# Fitting a helical minibinder to a helix-turn-helix protein

The site on this DNA-binding helix-turn-helix protein from *Dialister micraerophilus* is chemically mixed. Methionine, leucine, valine and aromatic side chains lie among glutamates and basic residues, so a binder has to cover nonpolar surface without stranding charged groups away from water. Every structure and binding outcome here comes from computational prediction, not from measurement.

Target sequence: MNKKSISVEKTDAVEYMRSFLTEEEKTVLDFQTKLICQFIEARKKQGISQRKLAELTEMKQPSIAKIEKEVTCPQINTLIKLLLPLGKTLAVVPIEK

Starting binder, 87 residues: SNLRERMMDRLLDLAEAVREFYEAPEGSEEASERLRQAIRQFLQVFAFLPEELKDVVEEYLEAIAEAESAEEILDVIEALYERLKNQ

Modelled complex:
């Protein structure tokens, strides 16, 4: 007796919303999401608090908190500044797939 | 917290964009662009929601995907907004 497959309606619903976007718009959305996730992960993996990162970059801690809690994509110069003490940088790379 | 409030704000933006899209002349590029912008901003916040909140939102997105009119879509958005407001 085969188990009935769980509906993928929730996944389909999110993809339905995405289907209204152009390919360029989806690429930008996915890139910004990935970039913010990578920043948060890099900071946490090194055990560096938002306050400590603020000290290292001479930025205000609320500005760093805003990026993480409100998922606001900062300007490139700001992002590079935050990434340097984490040993990370930005590069132009091929599109995956 | 802040992501819940951000999602509620995105829902208001989405409702306005949906309303404008369906009220605009067919083929309006301006209305289409505003709708896509609202959808992008909504999806960006959605991606960072905690799992429990994602599950709630996804249930309402299923209802949106099945809706047959702008009125039904707007009713679902309002219901989700009230759901998040009351948590």
């Amino acid at each position: 007796m085969n188990k009935k497959s769980i509906s993928v309606e929730k996944t389909d619903a999110v993809e339905y919303m995405r289907s209204f976007l152009t390919e360029e718009e989806k690429t930008v959305l996915d890139f910004q999401t990935k970039l913010i996730c990578q920043f948060i992960e890099a900071r946490k993996k090194q055990g560096i608090s938002q306050r400590k990162l603020a000290e290292l970059t001479e930025m205000k801690q609320p500005s760093i908190a805003k990026i993480e809690k409100e998922v606001t994509c900062p300007q490139i110069n700001t992002l590079i500044k935050l990434l340097l003490p984490l040993g990370k940088t930005l590069a132009v790379v091929p599109i995956e797939k | 917290s802040n992501l819940r409030e951000r999602m509620m704000d995105r829902l208001l933006d989405l409702a306005e964009a949906v309303r404008e899209f369906y009220e605009a002349p067919e083929g309006s590029e301006e209305a289409s662009e505003r709708l896509r912008q609202a959808i992008r901003q909504f999806l960006q916040v959605f991606a960072f929601l905690p799992e429990e909140l994602k599950d709630v939102v996804e249930e309402y997105l299923e209802a949106i995907a099945e809706a047959e009119s702008a009125e039904e879509i707007l009713d679902v958005i309002e219901a989700l907004y009230e759901r998040l407001k009351n948590q």

In the starting model, binder helix 2 makes most of the interface. Its I39, F42 and L43 gather around target M17, its R36 and R40 form salt bridges with target E25, and its F48 lies against target T33, I36, C37 and V71. Helix 3 covers the region around target V14, while helix 1 reaches target E70. Substitutions always refer to the binder, and the starting design is the first running best.

## 1. I39V, E58D and L61T

Together, I39V, E58D and L61T are predicted to be strongly destabilizing for binding, so the running best stands. All three shorten a side chain. In helix 2, V39 still reaches target M17, F20 and L21. In helix 3, D58 only grazes target V14, and T61 leaves V14 for A13 while keeping M17. Binder R40 also stops packing against target E25, and binder Q44 loses its hydrogen bond to the target V71 backbone. Thinner nonpolar coverage is a plausible cause, though no single substitution can be blamed.

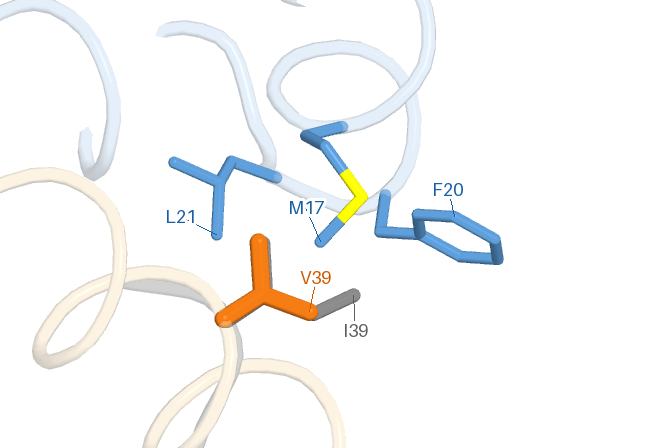
I39V beside target M17, F20 and L21, with the old side chain gray, the new one orange and target residues blue. In every panel, a dashed line is a polar contact in that particular model; a bond that most other predictions lack is treated as absent in the text.

## 2. V45I

The predicted effect of V45I is inconsequential, and it is not kept. The extra carbon turns a glancing contact between helix 2 and target V71 into proper packing, but that apparently adds little.

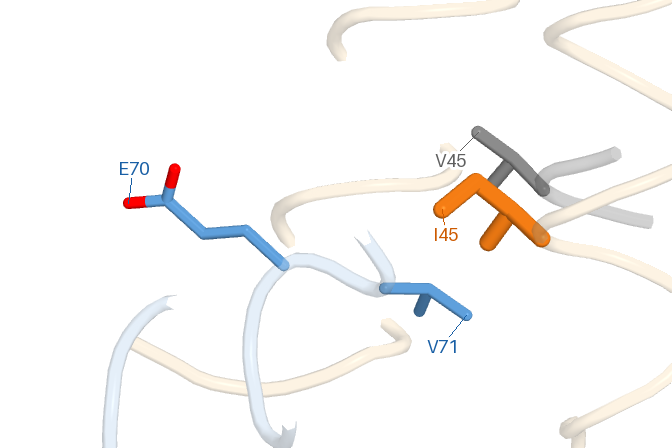
V45I with target E70 and V71.

## 3. L3K, I39R and E58G

With L3K, I39R and E58G, the binder is expected to bind much worse, and the variant is dropped. The model cannot place it reliably, so only the old contacts are informative. Binder L3 skimmed target K69 and V71, E58 lay against target V14, and I39 sat on target M17, F20 and L21. A charged arginine on that nonpolar patch is a natural suspect, but glycine could also weaken helix 3.

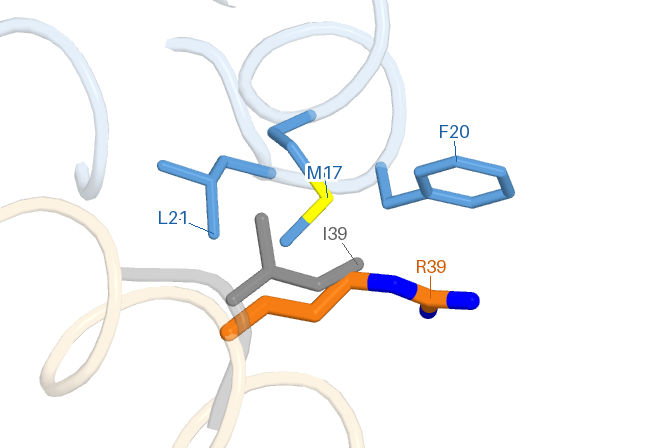
I39R with target M17, F20 and L21.

## 4. R6V

R6V is computed to be stabilizing for binding and becomes the running best. Both residues rest against target E70 from helix 1, and the arginine had no salt bridge there to give up. Valine may offer similar contact with less flexibility to lose on binding. The contacts do not really explain the gain, which comes despite binder Q44 losing its hydrogen bond to the target V71 backbone.

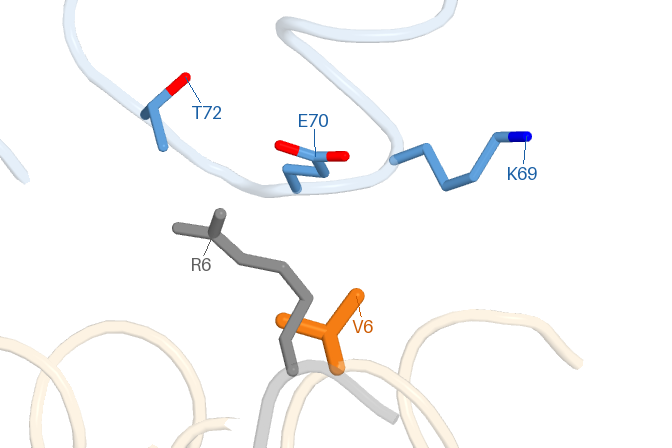
R6V with target K69, E70 and T72.

## 5. E62G

The computed verdict on E62G is that it makes little difference, so the glutamate stays. In the running best, this helix 3 residue touches target E9 and hydrogen-bonds to the target K10 backbone, whereas glycine only brushes target A13. The bond seems dispensable, perhaps because water can satisfy the same groups.

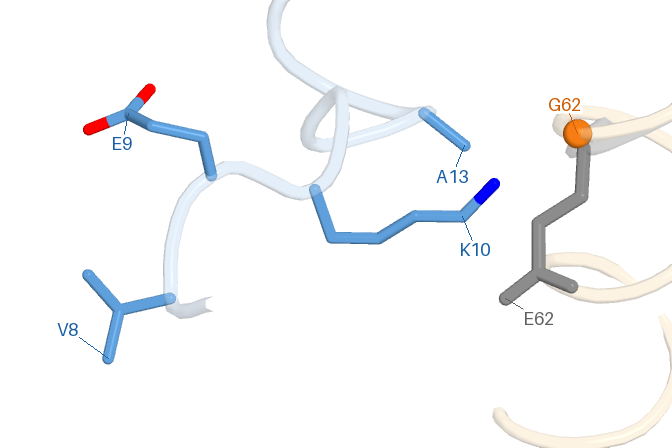
E62G with target V8, E9, K10 and A13.

## 6. L14Q, L43H and E58K

The variant carrying L14Q, L43H and E58K is predicted to bind worse and is set aside. Binder H43 keeps target R18 and L29 but loses M17, which Q14 in helix 1 now meets more fully. Binder K58 still lies on target V14. Elsewhere, binder V45, F48 and L61 gain contacts, while E62 loses its hydrogen bond and A65 leaves target V8. Trading leucine for more polar groups around target M17 may be the cost, although the three effects cannot be separated.

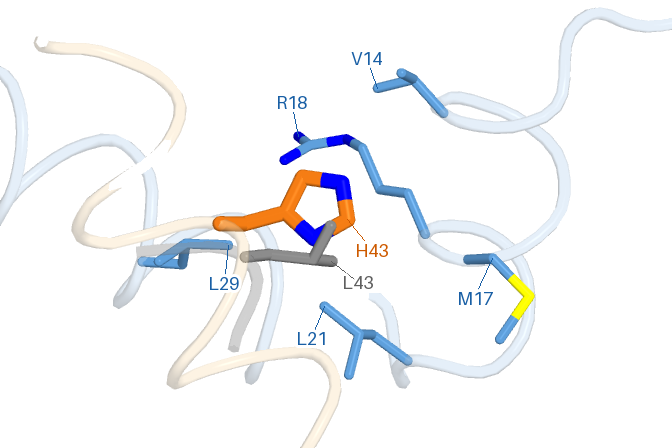
L43H with target V14, M17, R18, L21 and L29.

## 7. N2L, L43F and F48K

Combining N2L, L43F and F48K is modelled as highly destabilizing, and none is retained. Binder L2, in the terminal loop, touches target K69 as the asparagine did, and F43 adds target V14 to the leucine's partners. Binder K48 keeps target I36 but abandons T33, C37 and V71 for I40 and E68. Binder V6 and V45 lose their contacts, while Q44 gains a hydrogen bond to target Q32. Removing the aromatic ring from a largely nonpolar patch probably hurts, but the added bulk at 43 could contribute.

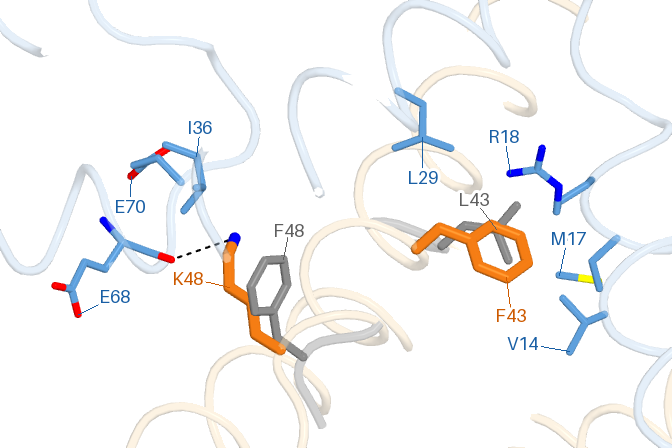
F48K and L43F with target V14, M17, R18, L29, I36, E68 and E70.

## 8. I39T

I39T comes out as detrimental in the prediction, leaving the running best unchanged. Threonine holds on to target M17 and L21 but no longer reaches F20. It is branched like isoleucine, yet smaller and hydroxylated, which suggests that this patch needs nonpolar bulk. That reading also fits the earlier variants containing valine or arginine here.

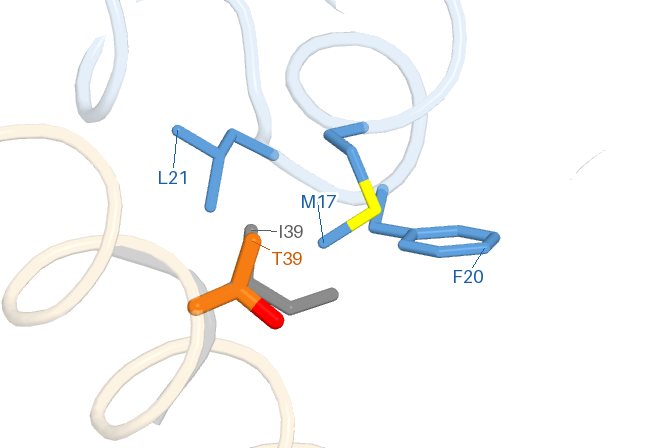
I39T with target M17, F20 and L21.

## 9. L3E, L61K and E66R

Modelled binding is far weaker with L3E, L61K and E66R, so they go no further. Binder E3 and R66 lose the faint contacts their predecessors made. Binder K61 leaves target V14 and M17 for T11, D12 and A13, hydrogen-bonding to the T11 backbone. Among several other shifts, binder E58 ends up near the like-charged target D12. The new polar contact may be poor compensation for the leucine's packing, though position 61 is not changed alone.

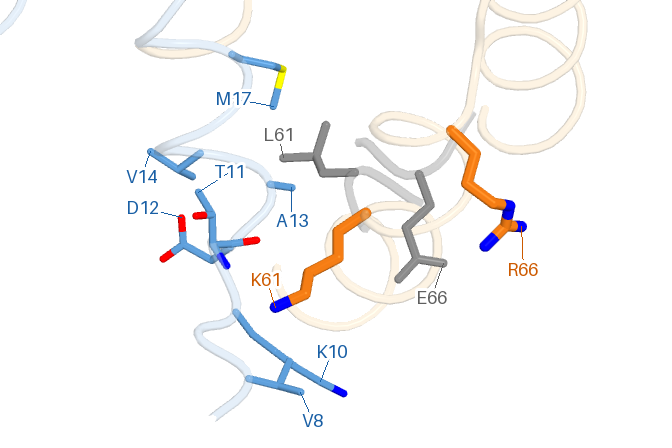
L61K and E66R with target V8, K10, T11, D12, A13, V14 and M17.

## 10. R10K, R40M and Q44L

R10K, R40M and Q44L together are predicted to stabilize binding, and all three join R6V in the running best. Binder K10 gives up the arginine's slight touch on target E70. In helix 2, M40 keeps target L21 and E25 and adds V28 and L29, while L44 extends from target L29 to Q32, T33 and V71. Binder V45 and A65 lose contact with target V71 and V8, respectively. Broader hydrophobic coverage around target L29 is the likely explanation, but the credit belongs to the set.

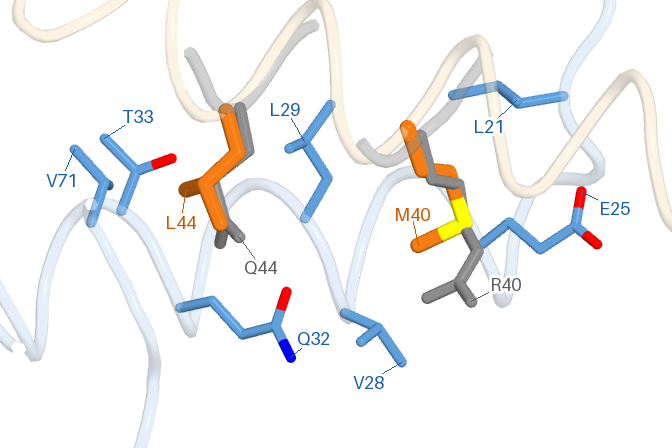
Q44L and R40M with target L21, E25, V28, L29, Q32, T33 and V71.

## 11. E58D

On its own, E58D is judged inconsequential by the model and is not adopted. The shorter acid retreats from target V14, just brushing it and A13. In this background the contact seems to matter little, which points suspicion in variant 1 toward I39V and L61T.

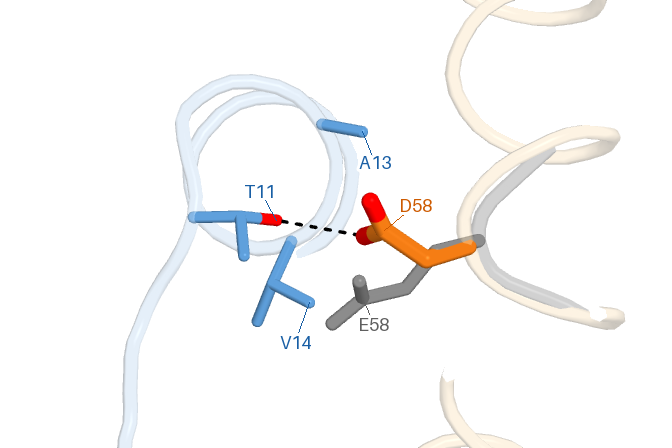
E58D with target T11, A13 and V14.

## 12. M40D

M40D is expected to bind the target far worse, so the methionine remains. No dependable bound arrangement emerges for this variant. Methionine spanned target L21, E25, V28 and L29, whereas aspartate would put a short, negative side chain among nonpolar residues and near a glutamate. Both lost packing and repulsion could be involved. The earlier arginine, with its long aliphatic stem and positive charge, would face less of either problem.

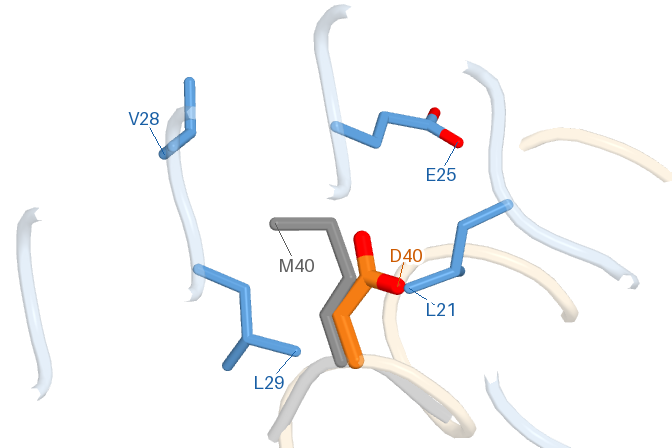
M40D, laid onto the earlier design's pose, with target L21, E25, V28 and L29.

## 13. F42A

F42A is computed to be neutral for binding and is not carried forward. The helix 2 ring lay against target M17, and alanine makes no lasting contact. Binder I39, L43 and L61 also cover that methionine in the running best, which may make the ring redundant.

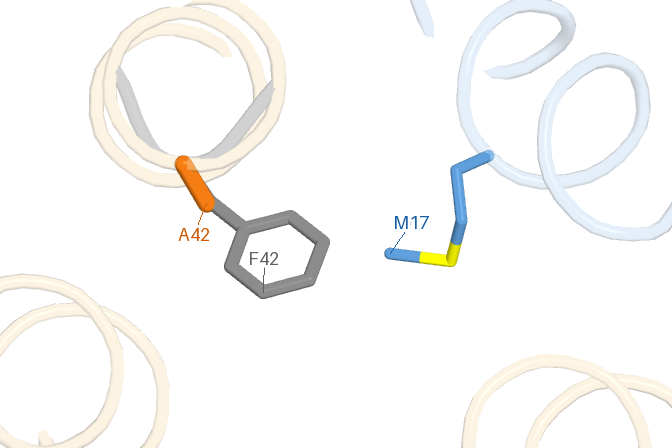
F42A with target M17.

## 14. D9A, S32A and I64V

The predicted verdict on D9A, S32A and I64V is little change, and the running best holds. Binder positions 9 and 32, in helices 1 and 2, do not engage the target before or after. In helix 3, V64 skims target Y16 and M17 just as isoleucine did, so the interface is hardly altered.

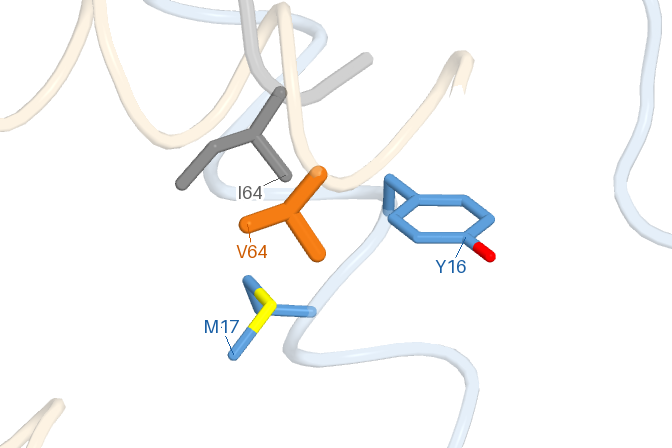
I64V with target Y16 and M17.

## 15. F46Y

With F46Y, predicted binding is about the same, and phenylalanine is retained. Either ring rests on target V14 from helix 2, and the added hydroxyl finds no hydrogen-bond partner on the target. The shared ring presumably supplies whatever this position contributes.

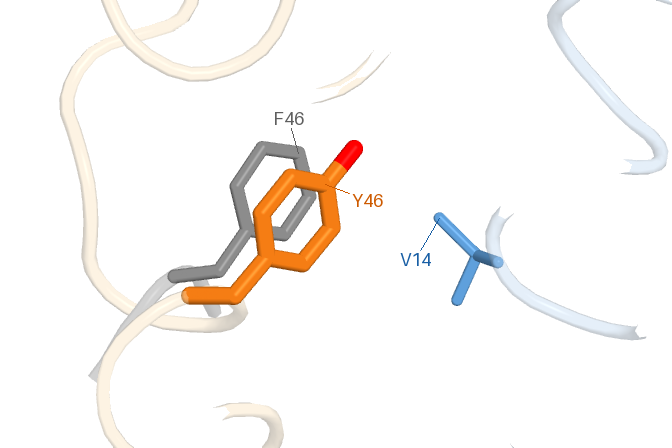
F46Y with target V14.

## 16. L3Y, F48Y and E62D

L3Y, F48Y and E62D are modelled as severely destabilizing in combination and are discarded. Binder Y3 grazes target K69 but no longer V71, and D62 remains marginal beside target A13. Binder Y48 keeps the phenylalanine's partners and adds a hydrogen bond to the target C37 backbone. These contacts do not account for so large a drop. Burying a hydroxyl may cost more than the bond repays, but the other substitutions could be responsible.

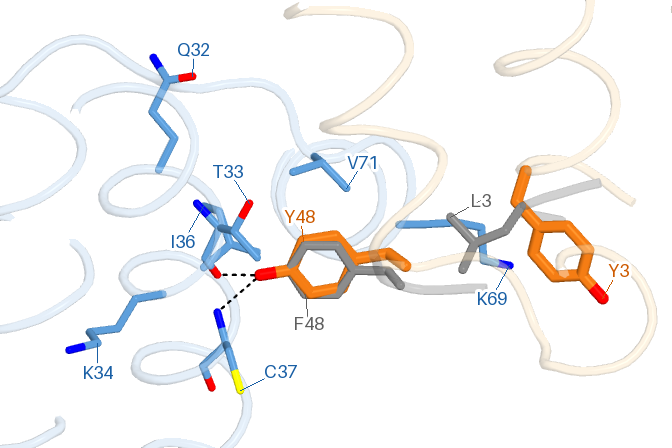
F48Y and L3Y with target Q32, T33, K34, I36, C37, K69 and V71.

## 17. E29M

E29M has no appreciable predicted effect and is not taken up. Neither side chain at this helix 2 position makes persistent contact with the target, so the added hydrophobicity seems to have nothing to work against.

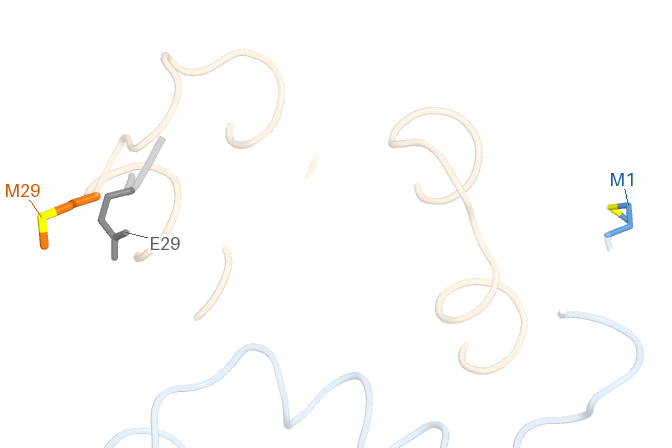
E29M with target M1.

## The resulting design

The overall best is variant 10, which carries R6V, R10K, R40M and Q44L. Its interface is modelled with confidence, and it is predicted to bind better than the starting design.

Final sequence: SNLREVMMDKLLDLAEAVREFYEAPEGSEEASERLRQAIMQFLLVFAFLPEELKDVVEEYLEAIAEAESAEEILDVIEALYERLKNQ

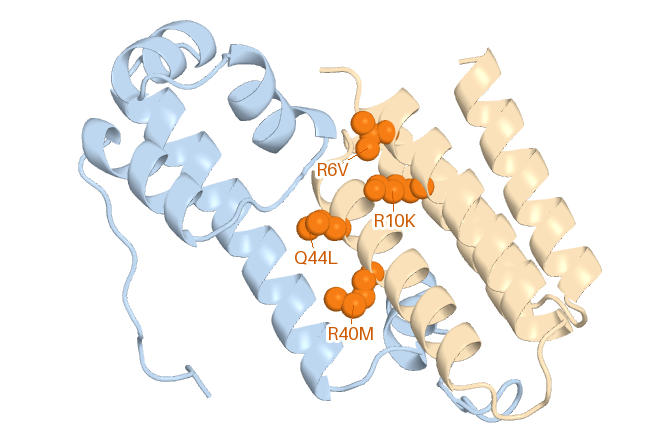
The final complex, with the target pale blue, the binder pale orange and the side chains that differ from the start shown as orange spheres.

## What the predictions favor

The predictions favor a continuous nonpolar face on binder helix 2. The clearest evidence is for isoleucine at 39, against target M17, F20 and L21, and a long side chain such as methionine at 40, against target L21, E25, V28 and L29. Leucine at 44 extends that face toward target T33 and V71. Binder L43, F48 and L61 also look worth keeping hydrophobic, though they were only changed alongside other residues. At the edges, valine is preferred to arginine at binder position 6, and binder R36 keeps a salt bridge to target E25 whose value is untested.

Binder positions 42, 45, 46, 58 and 62 tolerate the single substitutions tried. The things to avoid are a small polar residue at 39, a short acid at 40 and, more tentatively, polar or charged groups at 43, 48 and 61. In these models, an extra hydrogen bond is no guarantee of tighter binding, and keeping the target's nonpolar surface covered is the better guide.